User: The site on this Bacillus transglycosylase is mostly helical, with greasy side chains interspersed among charged and polar ones. How can a nanobody cover the former while satisfying the latter?

Target sequence: MRKRTIVTCDKCSGSFVFKPLKRKLSDGIEMHYIKCRHCYKETVSYYIDGNIRQQIKANEVKRKGLQKRMVNAESKEEIESYVEQINKLSEDVGVQMDQLKVRIEKRGED

Starting nanobody: EVQLVESGGGLVQPGRSLTLSCAASGFTLSDALGTWYRQAPGKQRELVAFIIEEKIMYADSVKGRFTISRDNAKNSIYLQMNSLRPEDTALYYCAALRLEADPADGKNLYWGQGTQVTVSS

Co-folded model of the target and the binder:
């Protein structure tokens, strides 16, 4: 049985059950969003495209490898290096998602 | 939604003990790498202690004096600091590295705000 998460709409202040939705846009882009059931406002959580999906999958493989190395690390410096590498993977995806969001939402203003 | 909150810092005399706590919300710590860092004024942040699964590691400067532990029921990690020295004076940060990235922004690494430890006569 799925847990219920309650969220509050930032337009009408109504409460509703969090239900993630997605819509396919052009060029393999997906919009992930929620929709207030009271005022029907859509709030975008994030956009994702094929390039970002591929990077996330590649990052999963890299993180698992780095985790194995951390478990076997013999020095503090090795652990610090592996943590930084994992964090960099996340930061790079975050930058790509931010850039995609700006591009799509500027396109919608035009 | 993800938070790490440190507590337990304070002013103590040399040779005394303190226990730092780091409580997590918004994710499960048992699946994450847990770390304590510290930063003294004018110095770079340094790793103090690390725990992932069964692996534990300490900085050489604290080995034998500090102990990291995890309580999964309380979703918390701890740092027991014994035989404190003035050189241990620093702002202590809890950090957690989740093995699953947050799909909304790709984040894996989270930091607390820090808790101050001052060791002085």
């Amino acid at each position: 049985m799925r847990k219920r998460t309650i969220v509050t709409c930032d337009k009408c202040s109504g409460s509703f059950v969090f239900k993630p939705l997605k819509r396919k846009l052009s060029d393999g882009i997906e919009m992930h969003y929620i929709k207030c059931r009271h005022c029907y406002k859509e709030t975008v959580s994030y956009y994702i495209d094929g390039n970002i999906r591929q990077q996330i999958k590649a990052n999963e493989v890299k993180r698992k490898g780095l985790q194995k190395r951390m478990v076997n690390a013999e020095s503090k410096e090795e652990i610090e290096s592996y943590v930084e590498q994992i964090n960099k993977l996340s930061e790079d995806v975050g930058v790509q998602m931010d850039q995609l969001k700006v591009r799509i939402e500027k396109r919608g203003e035009d | 939604e993800v938070q790490l909150v440190e507590s337990g810092g304070g002013l103590v005399q040399p040779g005394r003990s303190l226990t730092l706590s780091c409580a997590a919300s918004g994710f499960t710590l048992s699946d994450a790498l847990g770390t304590w860092y510290r930063q003294a004024p004018g110095k770079q942040r340094e790793l103090v202690a690390f725990i992932i699964e069964e692996k534990i590691m300490y900085a050489d400067s604290v080995k034998g004096r500090f102990t990291i532990s995890r309580d999964n029921a309380k979703n918390s990690i701890y740092l027991q600091m014994n035989s404190l020295r003035p050189e241990d004076t620093a702002l202590y940060y809890c950090a957690a590295l989740r093995l699953e990235a947050d799909p909304a922004d790709g984040k894996n690494l989270y930091w607390g705000q820090g808790t101050q430890v001052t060791v002085s006569s």

Expert: It has to match both shape and chemistry, since burying a polar group without a partner is costly. The structures and binding effects here are model predictions, and experiments might show something different. Numbering runs sequentially along each chain, not by an antibody scheme.

User: What happens with the nanobody mutations I52->V in CDR2 and L109->Q in CDR3?

Expert: The start has no reliable pose, so its residues have no known partners. The pair is predicted to be neutral and is not kept. V52 only grazes target Q67 and V71, while Q109 hydrogen-bonds to target N87, with no evident net gain.

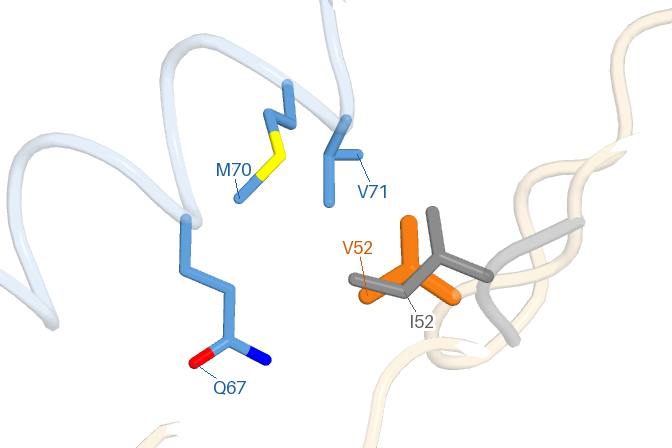
I52->V is shown with the old side chain in gray, the new in orange, and target Q67, M70 and V71 in blue. Throughout, dashed lines are the polar contacts of just the one model drawn; the discussion ignores those that don't recur across predictions.

User: And E53->N, in CDR2?

Expert: Against the start, this is computed to be unfavorable. It shortens the side chain and removes a negative charge, but the variant cannot be placed reliably either, so the cause is unclear.

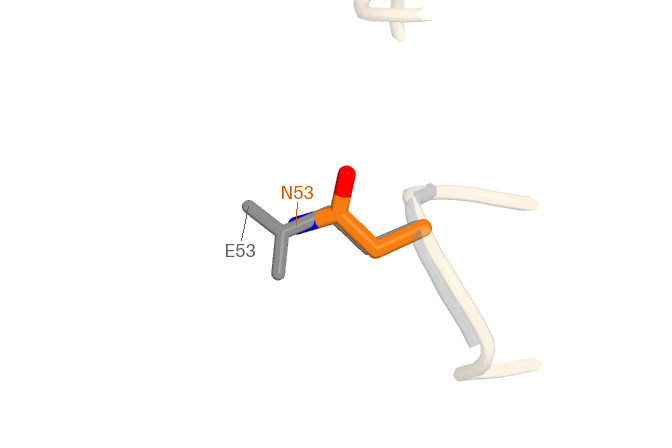
E53->N is shown with the old binder laid onto the new pose and no target residue near enough to draw.

User: What about M57->Q, also in CDR2?

Expert: It is predicted to destabilize the complex. A polar amide replaces the greasy thioether, but the pose remains uncertain and no contact explains the loss.

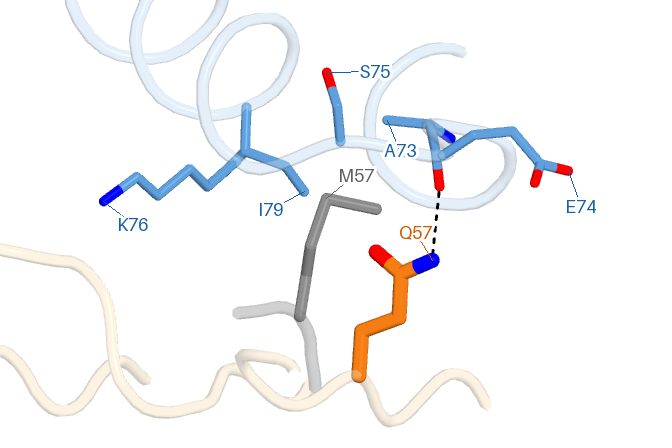
M57->Q appears with target A73, E74, S75, K76 and I79.

User: How does G106->E in CDR3 fare?

Expert: Predicted binding is about the same as for the start. The glutamate merely brushes target S90, E91 and G94, probably too lightly to matter.

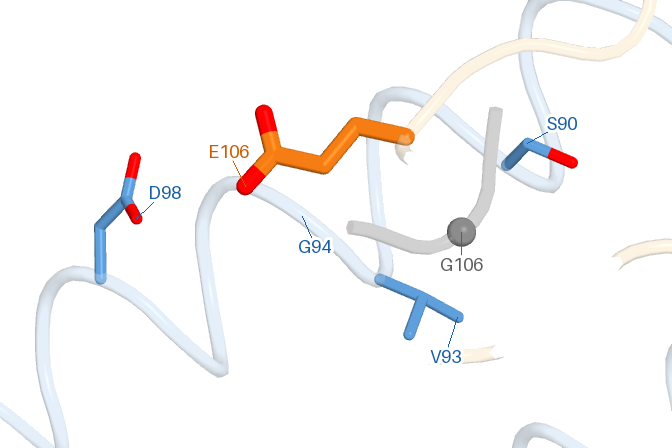
G106->E is drawn beside target S90, V93, G94 and D98.

User: And N108->L, further along that loop?

Expert: This is computed to be neutral, so the start remains the best design so far. Leucine rests against target S90, a small polar residue that likely offers little greasy surface to bury.

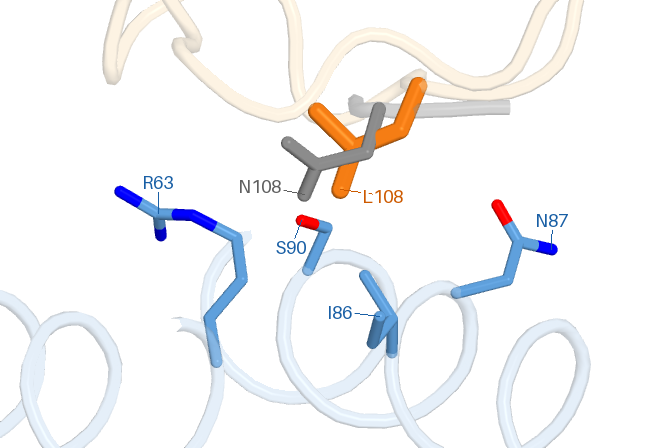
N108->L is shown with target R63, I86, N87 and S90.

User: What does L99->F do in CDR3?

Expert: With the starting pose uncertain, L99 has no assignable contacts. The mutation is predicted to stabilize the complex greatly, and this variant becomes the best design so far. F99 lies against target Q67, M70 and I86, with a backbone hydrogen bond to target R63. The broad, flat ring plausibly fills this partly hydrophobic patch better than leucine and helps settle the loop.

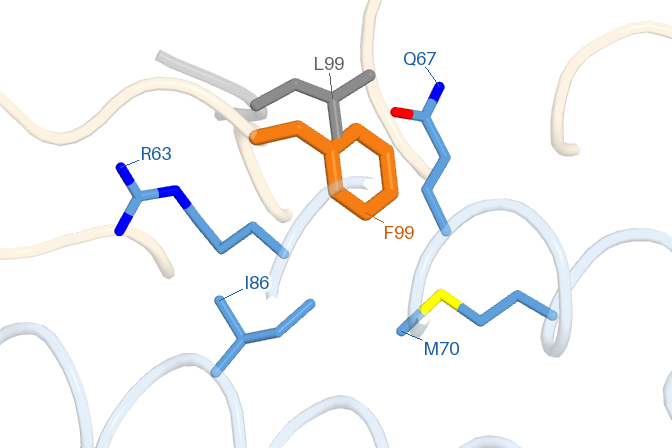
L99->F appears among target R63, Q67, M70 and I86.

User: With F99 in place, what about D31->K in CDR1 together with L109->Q?

Expert: D31 grazes target Q67, and L109 leans on target V83 and N87. The pair is predicted to be beneficial, and both mutations carry forward. K31 still only skims Q67, while Q109 leaves V83 but stays against N87 and hydrogen-bonds to it. Pairing two amides may help, as may the charge reversal at 31. Neither is tested alone, and L109->Q was part of a neutral pair earlier, so the credit stays undivided.

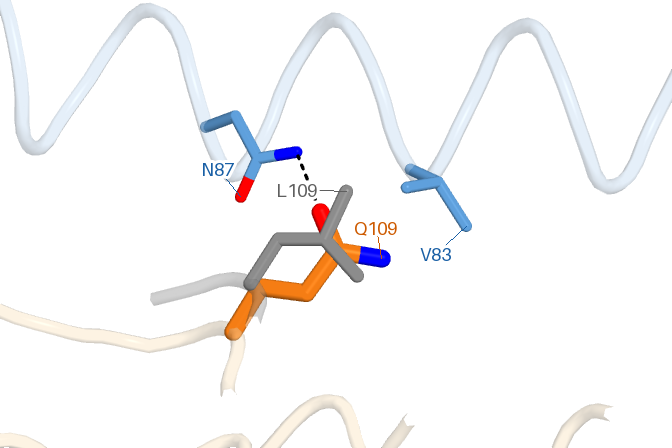
L109->Q is drawn with target V83 and N87.

User: What follows from F99->Y?

Expert: F99 contacts target Q67, M70 and I86 and has its backbone bond to target R63. Tyrosine is computed to be strongly unfavorable, so phenylalanine stays. The variant no longer has a dependable pose. The only addition is a hydroxyl, which may be costly to fit or strip of water in this patch.

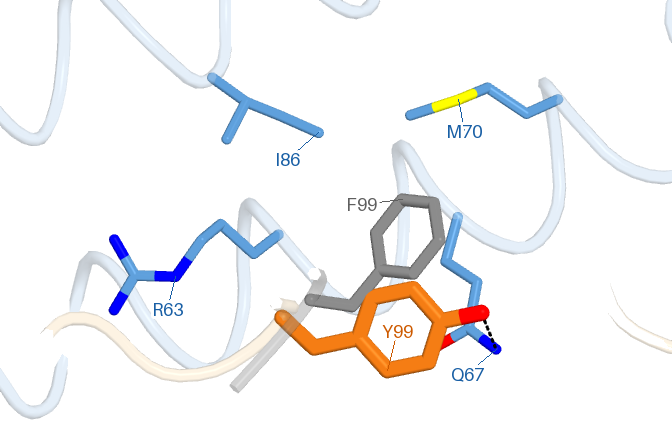
F99->Y is shown with target R63, Q67, M70 and I86.

User: And A101->F, in the same loop?

Expert: A101 scarcely reaches target E60 and R63. The mutation is computed to be highly favorable and joins the best design so far. F101 settles against target I56, S90 and V93, and binder P103 gains contact with target Y46 and M97. The ring probably reaches hydrophobic surface that a methyl group cannot, bringing the neighboring stretch of loop onto the target too.

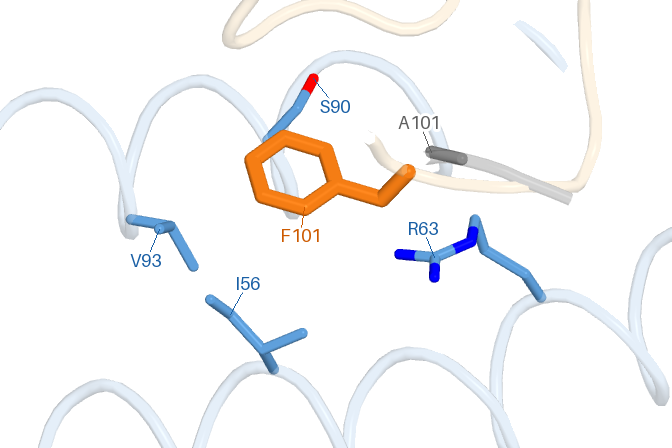
A101->F appears with target I56, R63, S90 and V93.

User: How about F50->L in CDR2?

Expert: F50 rests on target I79. The swap is predicted to be neutral and is not adopted. Leucine keeps that contact, which suggests a ring is unnecessary here. Binder K55 adds a hydrogen bond to the backbone of target V71 and touches target N72, and binder M57 meets target K76, all without net benefit.

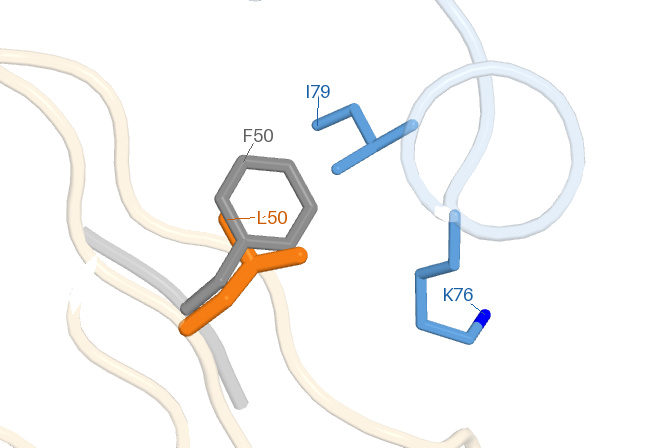
F50->L is drawn beside target K76 and I79.

User: What about K55->R in CDR2?

Expert: K55 lies along target V71 and A73 and hydrogen-bonds to the A73 backbone. Computed stability hardly changes, and lysine stays. Arginine retains the V71 contact and the backbone bond, so either long, basic side chain seems to serve. Elsewhere, binder N108 loses its hydrogen bond to target S90.

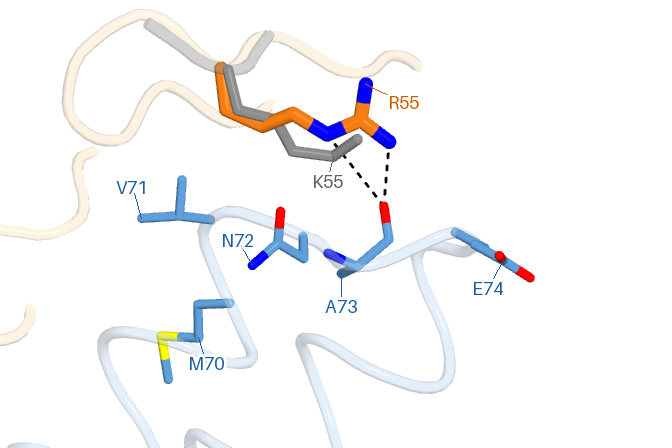
K55->R is shown with target M70, V71, N72, A73 and E74.

User: And M57->N?

Expert: M57 sits against E74 and S75 in a target loop. The prediction is neutral, leaving methionine in place. The shorter asparagine only grazes E74, which implies that methionine's contacts add little in this design.

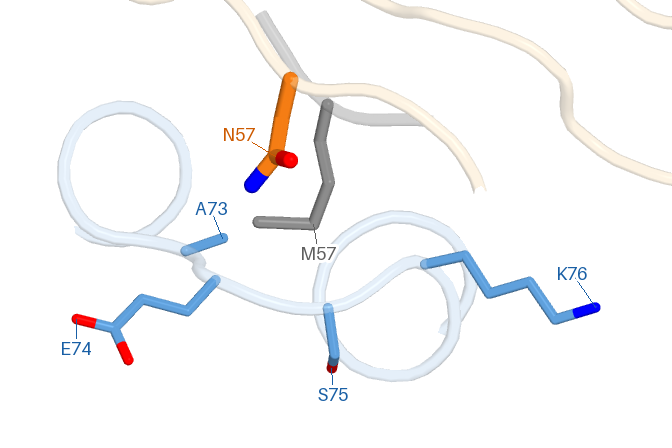
M57->N appears near target A73, E74, S75 and K76.

User: What does N108->Q do?

Expert: N108 touches target I86 and hydrogen-bonds to target S90. Lengthening it is predicted to neither stabilize nor destabilize the complex, so it is not kept. Glutamine touches both residues without the bond, and binder P103 parts from target M97. That hydrogen bond appears dispensable, perhaps because water can substitute.

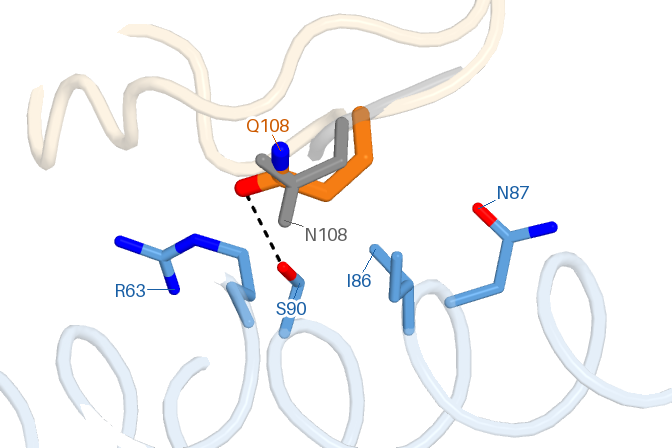
N108->Q is drawn with target R63, I86, N87 and S90.

User: How does I52->V behave alone?

Expert: I52 contacts target M70 and V71. Trimming it is computed to be neutral, and isoleucine remains. Valine keeps only M70, which binder L97 no longer touches, while binder E53 gains a hydrogen bond to target Q67. Small losses and gains may cancel.

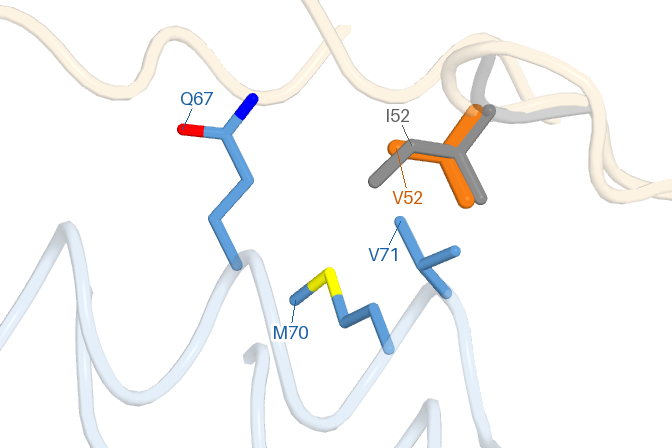
I52->V is shown beside target Q67, M70 and V71.

User: What about E53->Y combined with F101->L?

Expert: E53 leans on target V71, and F101 on target I56, S90 and V93. Together the mutations are predicted to be deleterious, and both are dropped. Y53 keeps V71 and hydrogen-bonds to target Q67, but L101 retains only S90, and binder P103 loses target M97. Reduced hydrophobic contact around 101 is a likely cause, though the two mutations cannot be separated.

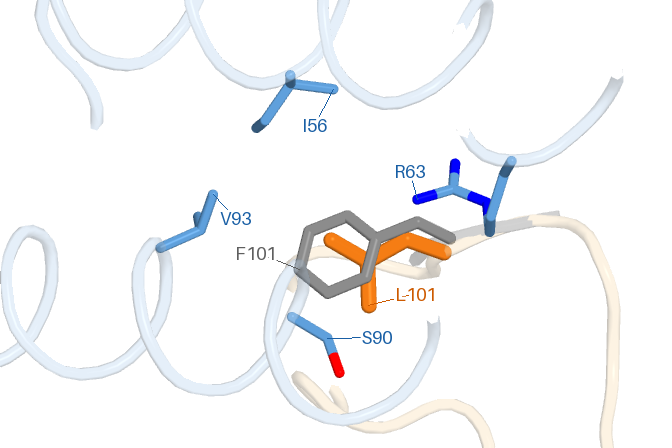
F101->L appears with target I56, R63, S90 and V93.

User: And M57->K?

Expert: M57 again starts against target E74 and S75. Lysine is computed to make no real difference and is not retained. It only skims target A73 and E74, and binder P103 slips off target M97. No salt bridge to E74 appears, which may be why the positive charge brings nothing.

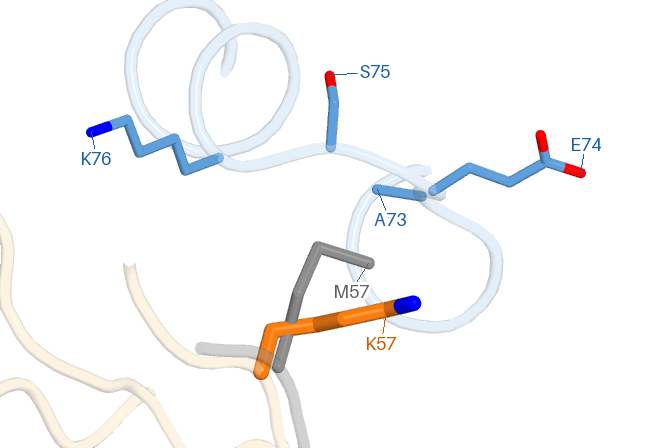
M57->K is drawn near target A73, E74, S75 and K76.

User: What about M57->W?

Expert: Replacing the same methionine, beside target E74 and S75, is predicted to be neutral, so the best design so far stands. Tryptophan lies on target K76 instead. Binder L33 gains target I79 and binder E53 hydrogen-bonds to target Q67, while framework L47 of the binder loses target E80. The extra bulk seems mainly to redistribute contacts.

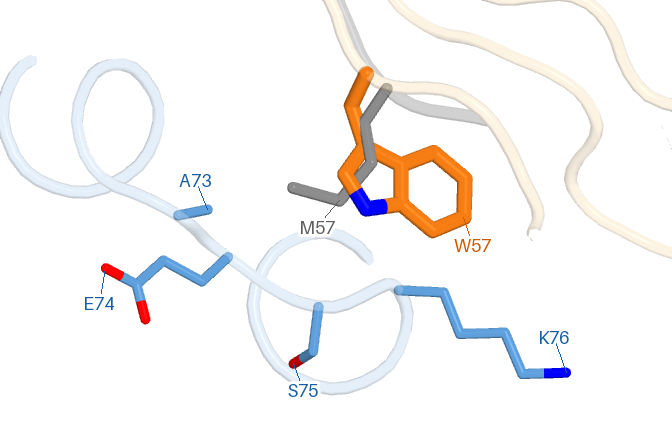
M57->W is shown with target A73, E74, S75 and K76.

User: How does N108->T fare?

Expert: N108 has its contact with target I86 and its hydrogen bond to target S90. Predicted stability is essentially unchanged, and asparagine stays. Threonine touches both and hydrogen-bonds to target N87 and S90, while binder E53 bonds to target Q67. The added bonds may simply replace ones made with water.

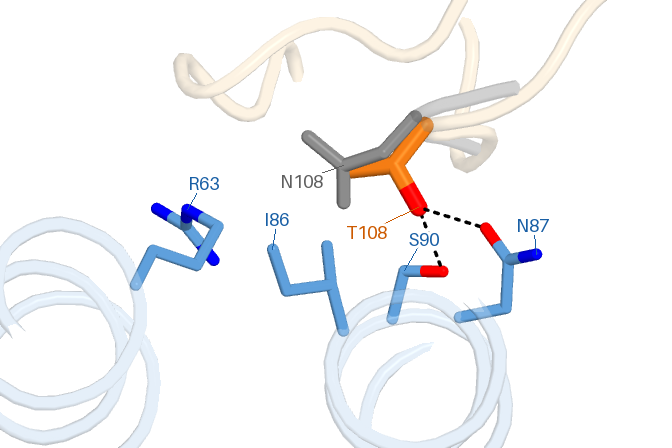
N108->T appears beside target R63, I86, N87 and S90.

User: And F99->Y together with G106->Y?

Expert: F99 sits on target Q67, M70 and I86 with a backbone bond to target R63, while G106 just brushes target S90. The pair is predicted to destabilize the complex severely and is not kept. Y99 preserves phenylalanine's contacts, and Y106 reaches target G94 and M97 and hydrogen-bonds to target D98. However, binder L33 and I52 lose target M70, and binder E53 loses target V71. Tyrosine at 99 is the likelier cause, given its large predicted penalty alone, but Y106 may contribute.

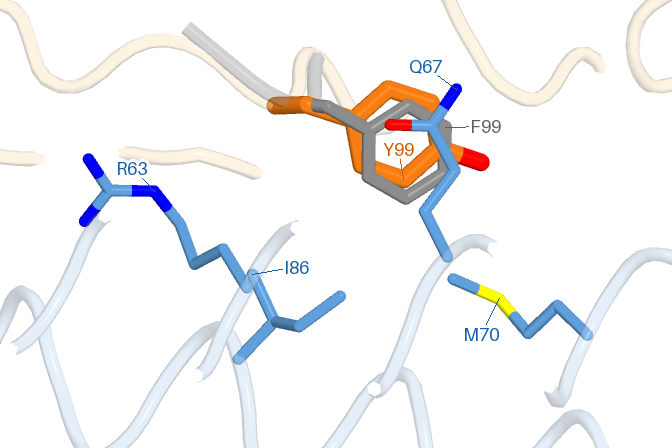
F99->Y is drawn among target R63, Q67, M70 and I86.

User: Which design ranks best overall?

Expert: The variant carrying D31->K, L99->F, A101->F and L109->Q. It has a confidently modelled interface and is predicted to bind far better than the start.

Its sequence: EVQLVESGGGLVQPGRSLTLSCAASGFTLSKALGTWYRQAPGKQRELVAFIIEEKIMYADSVKGRFTISRDNAKNSIYLQMNSLRPEDTALYYCAALRFEFDPADGKNQYWGQGTQVTVSS

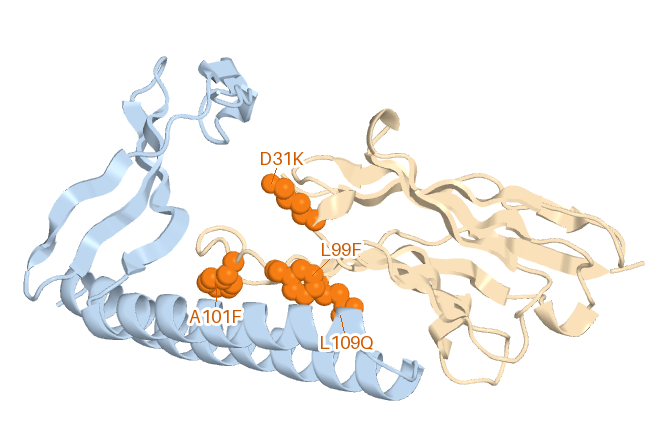
The whole final complex shows the target in pale blue and the binder in pale orange, with side chains that differ from the start as orange spheres.

User: So what does this target want from a binder?

Expert: The predictions chiefly favor phenylalanines in CDR3 lying on the target's helices: F99 against target Q67, M70 and I86, and F101 against target I56, S90 and V93, with binder P103 extending the contact to target Y46 and M97. They also favor binder K31 and Q109 as a pair, with the glutamine hydrogen-bonding to target N87.

Binder L33, F50, I52 and L97 cover the greasy surface at target M70, V71, I79 and V83, and somewhat smaller hydrophobic side chains are tolerated at 50 and 52. Once both CDR3 rings are present, binder position 55 accepts lysine or arginine, 57 takes varied side chains, and 108 takes several polar ones. Extra hydrogen bonds around these positions bring no predicted gain.

The predictions argue against tyrosine or leucine at 99, alanine at 101 and probably leucine there too. E53->N and M57->Q are also disfavored, though only tested in the starting design.